User: How does a binder grip a mostly helical site where acidic side chains lie among hydrophobic ones? It has to cover the nonpolar surface without burying charges that have no partner. The target is a prophage protein, and the binder is a nanobody, numbered sequentially along its chain.

Target: MTEANLQRNNYEGLCLAPDSFANNIHDLLCAVVVLQMSDNDAIKRTGDEVLEFARCYAEAAAEKELSS

Starting nanobody: QVQLVESGGGSVQAGGSLRLSCAASGRISNIVAMAWFRQAPGKERENVAVIGFVRGDTYYAESVKGRFTISRDNAKNTVYLQMNSLKPEDTAVYYCAAQQVVVGPSGRIVLYEYWGQGTQVTVSS

Model: Every structure and change in binding here is predicted, not measured. In the starting model, the binder's CDR1 lies against target E12, E49 and F53. CDR2 hydrogen bonds through its backbone to target E49, while CDR3 covers several target leucines and forms a salt bridge with target D27.

User: What does R55L do to the binder's affinity for the target?

Model: Nothing meaningful; predicted affinity holds steady. In CDR2, leucine lies against target D48, E49 and E52 as arginine does, and keeps the backbone hydrogen bond to E49. The positive charge seems dispensable in this setting. The starting nanobody remains the best design so far.

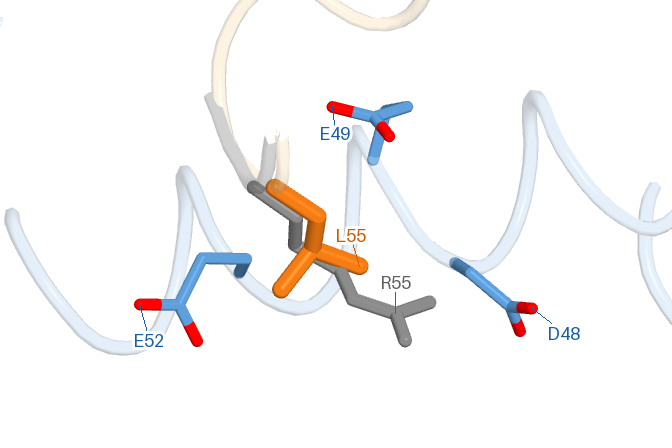
R55L beside target D48, E49 and E52, with the old side chain in gray, the new one in orange and target residues in blue. In every panel, a dashed line is a polar contact in that particular model; a bond that most other predictions lack is treated as absent in the text.

User: Determine whether binding rises after I109L.

Model: No, it stays flat in the prediction, so I109 is retained. Either isomer at this CDR3 position touches target L14, N24, D27 and L28 and makes a backbone hydrogen bond to D27. The patch appears to accept both hydrophobic shapes.

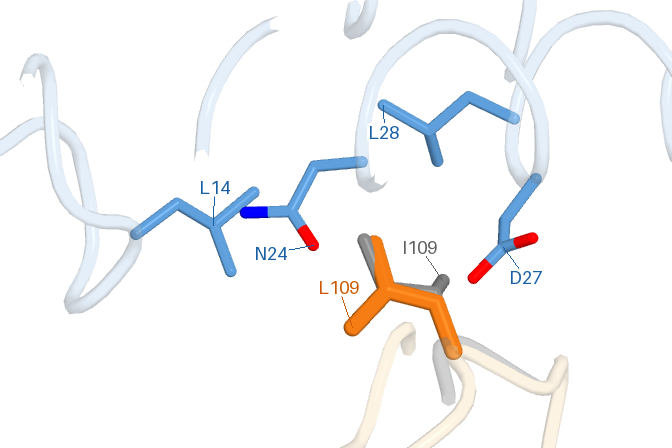
I109L with target L14, N24, D27 and L28.

User: What verdict would you give V54Y?

Model: Neutral; computed binding is flat, and valine stays. Tyrosine preserves this CDR2 residue's backbone hydrogen bond to target E49 and its contact with target E52 and F53. Elsewhere, packing around target A42 shifts, and binder D57 approaches the similarly charged target D48 and E49. The larger ring brings no evident net benefit.

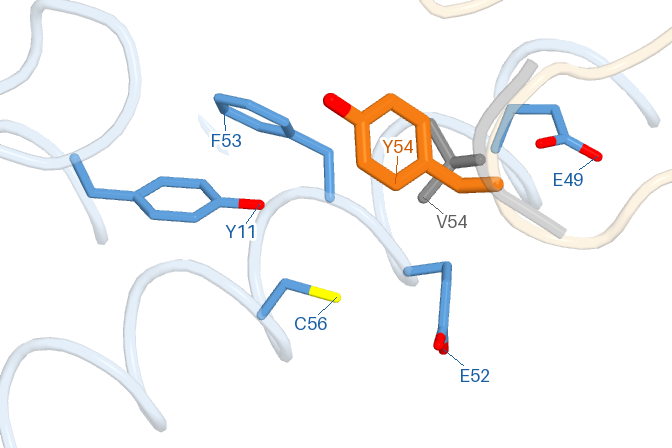
V54Y with target Y11, E49, E52, F53 and C56.

User: Does I109D reduce the binder's affinity?

Model: Yes, predicted affinity seems to decrease, and the mutation is dropped. This design cannot be placed reliably on the target, so its contacts are unknown. Aspartate plausibly gives up isoleucine's hydrophobic contact with target L14 and L28 while bringing a negative charge next to target D27.

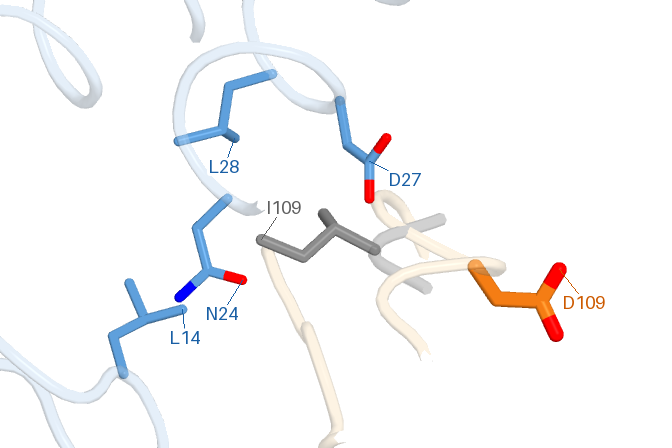
I109D with target L14, N24, D27 and L28.

User: Predict the direction in which V32L shifts affinity.

Model: Downward; affinity is expected to drop, so V32 stays. This CDR1 valine rests against target E49 and F53, and the leucine design has no dependable bound structure. As both residues are hydrophobic, the longer side chain may simply fit badly.

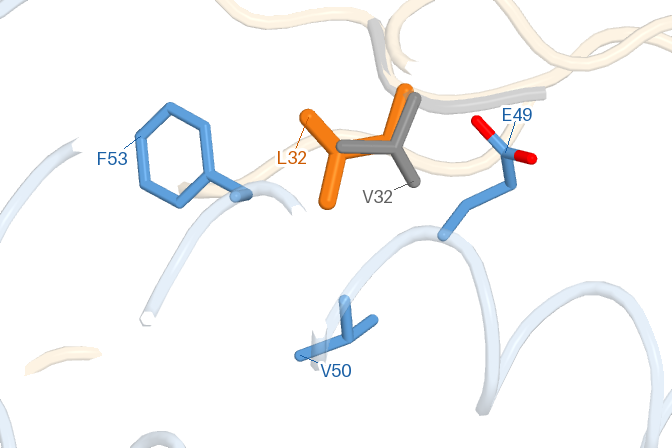
V32L with target E49, V50 and F53.

User: Does F53K in the binder strengthen binding?

Model: No, modelled binding gets weaker, and phenylalanine is kept. The backbone hydrogen bond from this CDR2 position to target E49 disappears, and lysine hardly reaches that glutamate despite its opposite charge. Binder D57 also moves close to target E49. Phenylalanine may help hold the loop in a shape suited to hydrogen bonding.

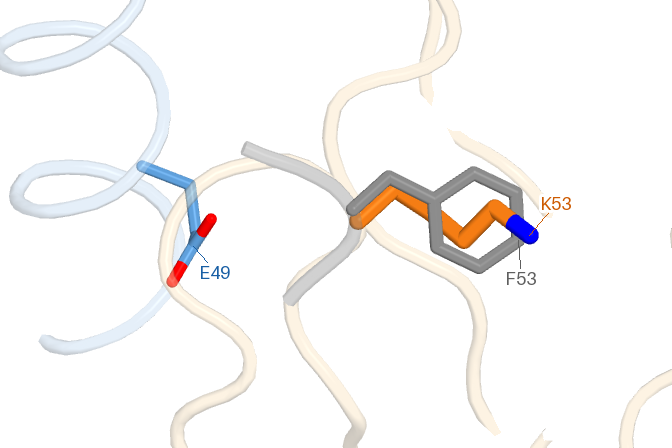
Binder mutation F53K with target E49.

User: What do N30D and R108Q together do to affinity?

Model: They lower it sharply in the prediction, and neither is kept. In CDR1, N30 touches target E12 and F53 and hydrogen bonds to the E12 backbone; in CDR3, R108 forms the salt bridge with target D27. No trustworthy complex emerges for the new design. Both mutations make the binder more negative against an acidic surface, but this design cannot separate their effects.

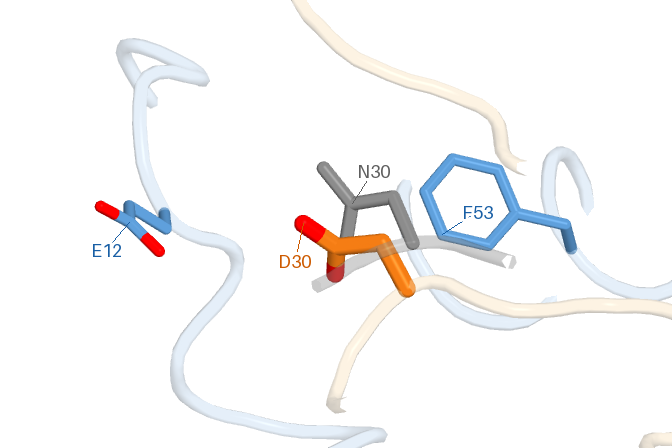
N30D with target E12 and F53.

User: Determine whether binding rises after G52K.

Model: No, predicted binding falls steeply, so glycine stays. G52 in CDR2 only grazes target E49, and the binding arrangement with lysine is uncertain. An opposite charge nearby looks attractive, but there may be too little room for a side chain, or the loop may need glycine's backbone freedom.

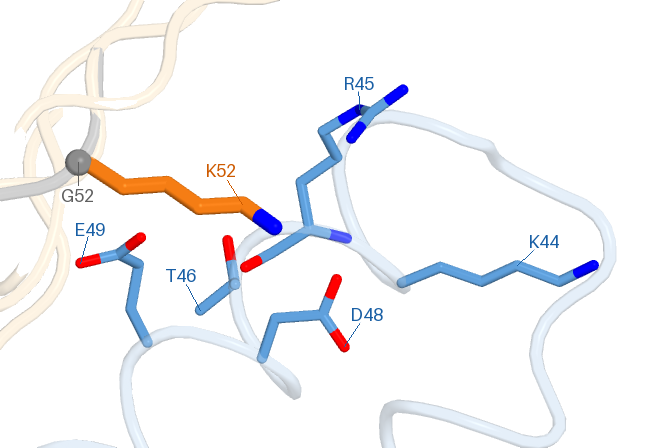
G52K laid onto the earlier design's pose, with target K44, R45, T46, D48 and E49.

User: What verdict would you give N30V with R55L?

Model: Neutral; modelled binding is flat, and the pair is not carried forward. Binder V30 still touches target E12 and F53 but loses the hydrogen bond to the E12 backbone. Binder L55 again preserves arginine's contacts. Since R55L alone is also neutral, the asparagine's hydrogen bond appears replaceable.

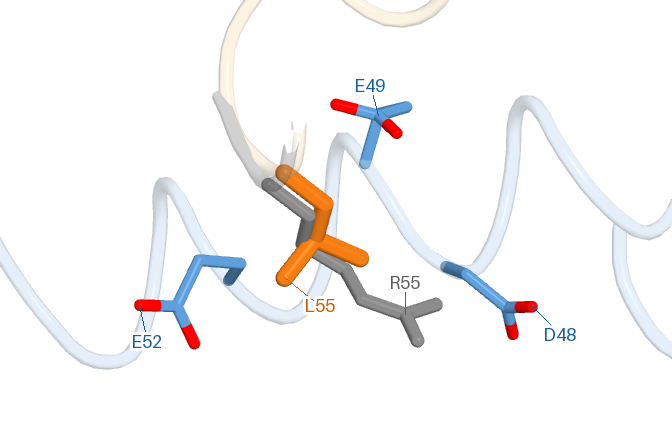
R55L with target D48, E49 and E52.

User: Does G52D reduce affinity?

Model: Yes, computed affinity seems to decrease greatly, and the mutation is set aside. Glycine sits just within reach of target E49, whereas the aspartate design finds no convincing placement. Charge repulsion could contribute, but lysine fares badly too, which points toward crowding or backbone shape.

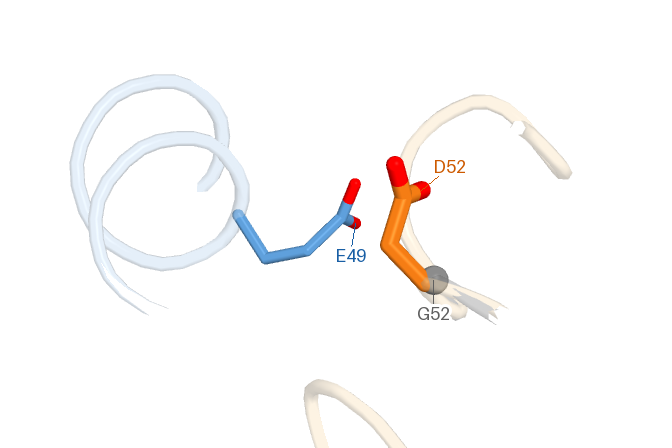
G52D laid onto the earlier design's pose, with target E49.

User: Predict the direction in which V32F with V54R shifts affinity.

Model: Downward; a large drop is predicted, so both valines stay. Binder V32 and V54 both contact target E49 and F53, and the model cannot say reliably where their replacements sit. Crowding at position 32 would agree with V32L, although V54R may share the responsibility.

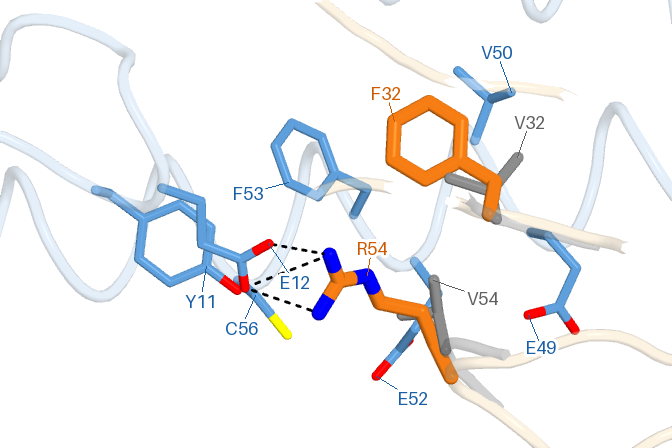
V32F and V54R with target residues including E12, E49, E52 and F53.

User: Does N30D alone strengthen binding?

Model: No, predicted binding gets much weaker, leaving the starting nanobody as the best design so far. No reliable complex is available, but aspartate lacks the amide that can donate a hydrogen bond to the target E12 backbone. Because valine is tolerated without that bond, repulsion from E12 or burial of the charge is the likelier cause. N30D could account for the large loss seen alongside R108Q.

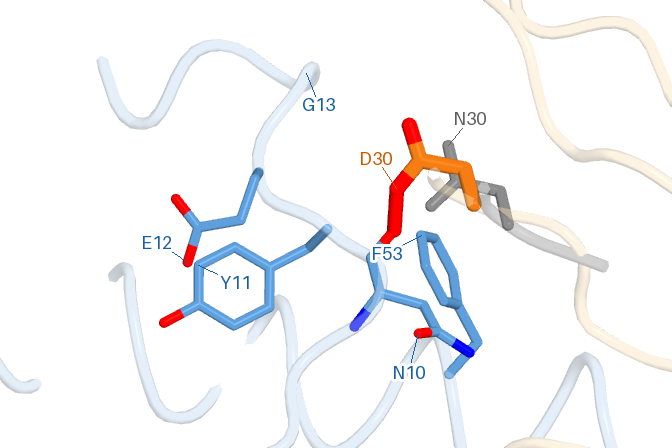
N30D with target N10, Y11, E12, G13 and F53.

User: What do N30R and A33S together do to affinity?

Model: They raise predicted affinity, and this becomes the best design so far. In CDR1, R30 keeps the hydrogen bond to the target E12 backbone and the contact with target E12 and F53. Its charge may suit that acidic neighbourhood, although no salt bridge appears. Binder A33 only brushes target T46 and E49, whereas serine hydrogen bonds to T46. Either mutation, or both, could supply the gain.

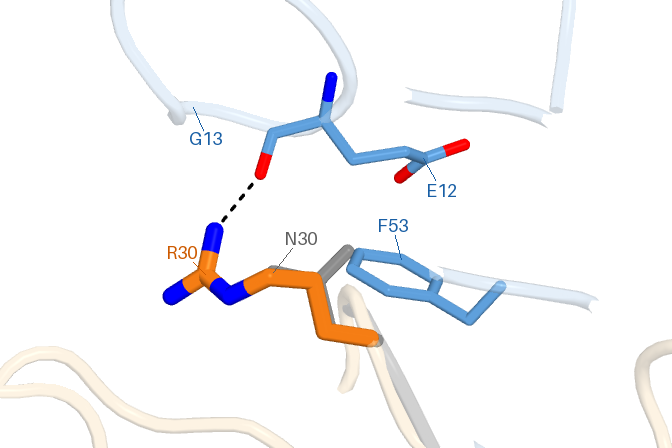
N30R with target E12, G13 and F53.

User: Determine whether binding rises after adding G52N to that design.

Model: No, it falls in the model, and glycine is retained. Asparagine makes fuller contact with target E49, and binder R55 gains a salt bridge to it. However, binder F53 loses its backbone hydrogen bond to E49, and binder S33 loses its bond to target T46. Filling this space seems to disturb the neighbouring interactions.

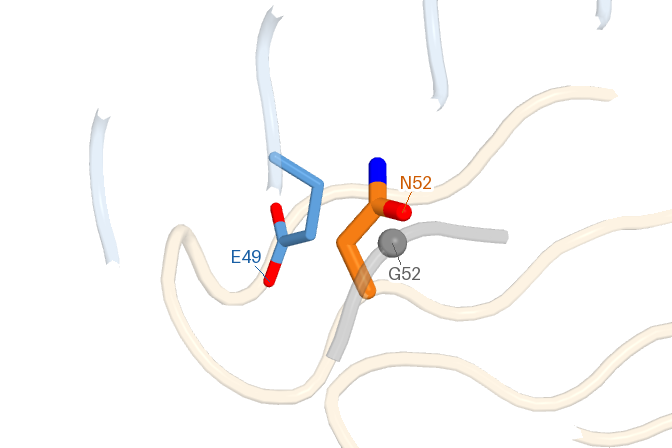
G52N with target E49.

User: What verdict would you give R108Y?

Model: Unfavourable; predicted binding goes down, so R108 stays. Arginine lies against target D27 and pairs with its charge, while neutral tyrosine scarcely meets it. Losing that salt bridge is a likely cause, though the hydrogen bond from binder S33 to target T46 also disappears.

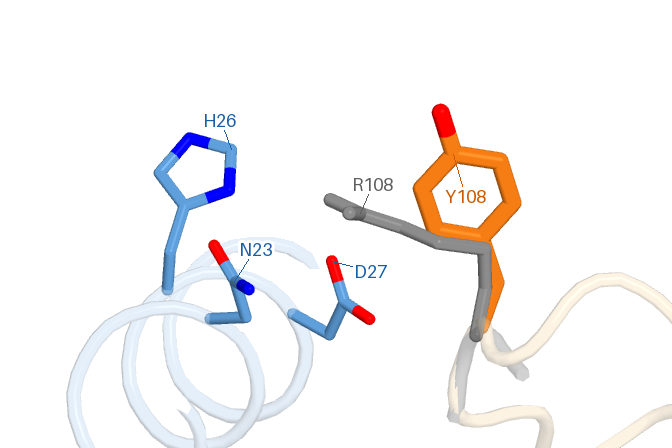
R108Y with target N23, H26 and D27.

User: Does L111I reduce affinity?

Model: No, modelled affinity seems to increase, and L111I joins N30R and A33S in the best design so far. This CDR3 residue keeps its contact with target V50 and exchanges target L35 for A31. Isoleucine branches closer to the backbone and may fit this nonpolar surface better, though the contacts alone do not explain the gain.

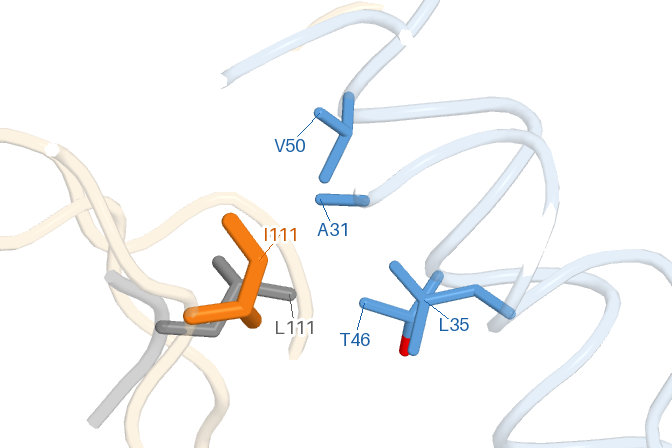
L111I with target A31, L35, T46 and V50.

User: Predict the direction in which Q99W shifts affinity.

Model: Upward; affinity is expected to rise greatly, and Q99W is added to the best design so far. In CDR3, glutamine touches and hydrogen bonds to target T46. Tryptophan gives up that bond but spreads across target A42, I43 and T46. Binder S33 also packs against T46, and framework F37 meets target N40, while binder V32 leaves target F53. The broad ring probably buries enough nonpolar surface to outweigh the losses.

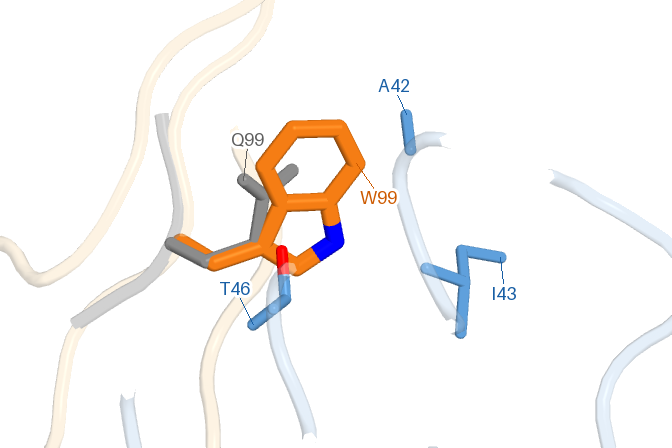
Q99W with target A42, I43 and T46.

User: Does G52L with R55H strengthen binding?

Model: No, computed binding gets weaker, and neither is kept. Leucine reaches target R45 and E49, where glycine makes little contact. Histidine keeps the backbone hydrogen bond to target E49 and adds further hydrogen bonding to it, but loses the salt bridge that R55 makes with target D48 in the best design so far. The other mutations at position 52 cast suspicion on leucine, but histidine may contribute.

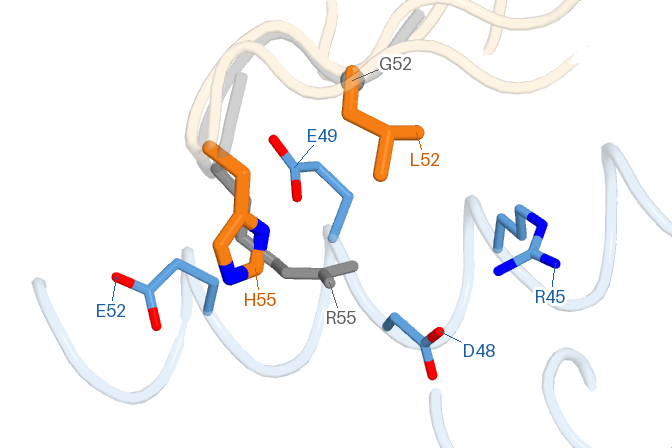
G52L and R55H with target R45, D48, E49 and E52.

User: Which design is best overall?

Model: The one carrying N30R, A33S, Q99W and L111I. It is predicted to bind far better than the starting nanobody, with a confidently modelled interface.

Final nanobody: QVQLVESGGGSVQAGGSLRLSCAASGRISRIVSMAWFRQAPGKERENVAVIGFVRGDTYYAESVKGRFTISRDNAKNTVYLQMNSLKPEDTAVYYCAAWQVVVGPSGRIVIYEYWGQGTQVTVSS

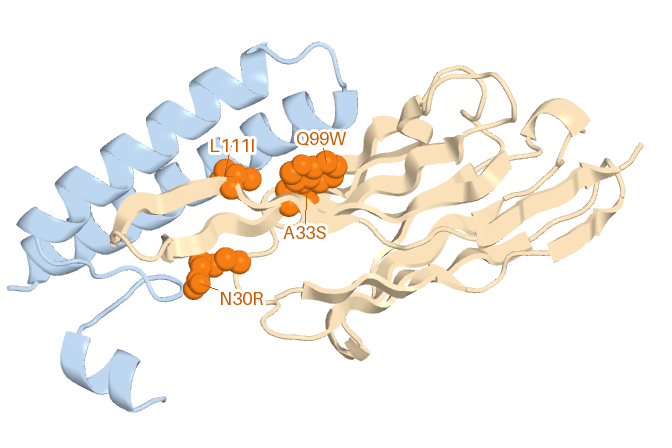
The whole final complex, with the target in pale blue, the binder in pale orange and side chains that differ from the start as orange spheres.

User: What does this target want from a binder?

Model: The predictions favor a CDR3 that covers the nonpolar surface: tryptophan at 99 over target A42, I43 and T46, isoleucine at 111 against target A31 and V50, and isoleucine or leucine at 109 by target L14 and L28. Beside these, they favor arginine at 108 to pair with target D27.

In CDR1, they favor arginine at 30 near target E12 together with serine at 33 bonding to target T46, plus a compact valine at 32. CDR2 appears to work largely through backbone hydrogen bonds to target E49, with glycine at 52 and phenylalanine at 53 preferred. Binder positions 54 and 55 are more forgiving, accepting tyrosine and leucine respectively in the starting design.

The predictions argue against aspartate at binder positions 30 and 109, extra bulk at 32, and replacing glycine at 52. Although the site is acidic, positive charge seems useful only where it fits, since lysine at either 52 or 53 lowers predicted binding.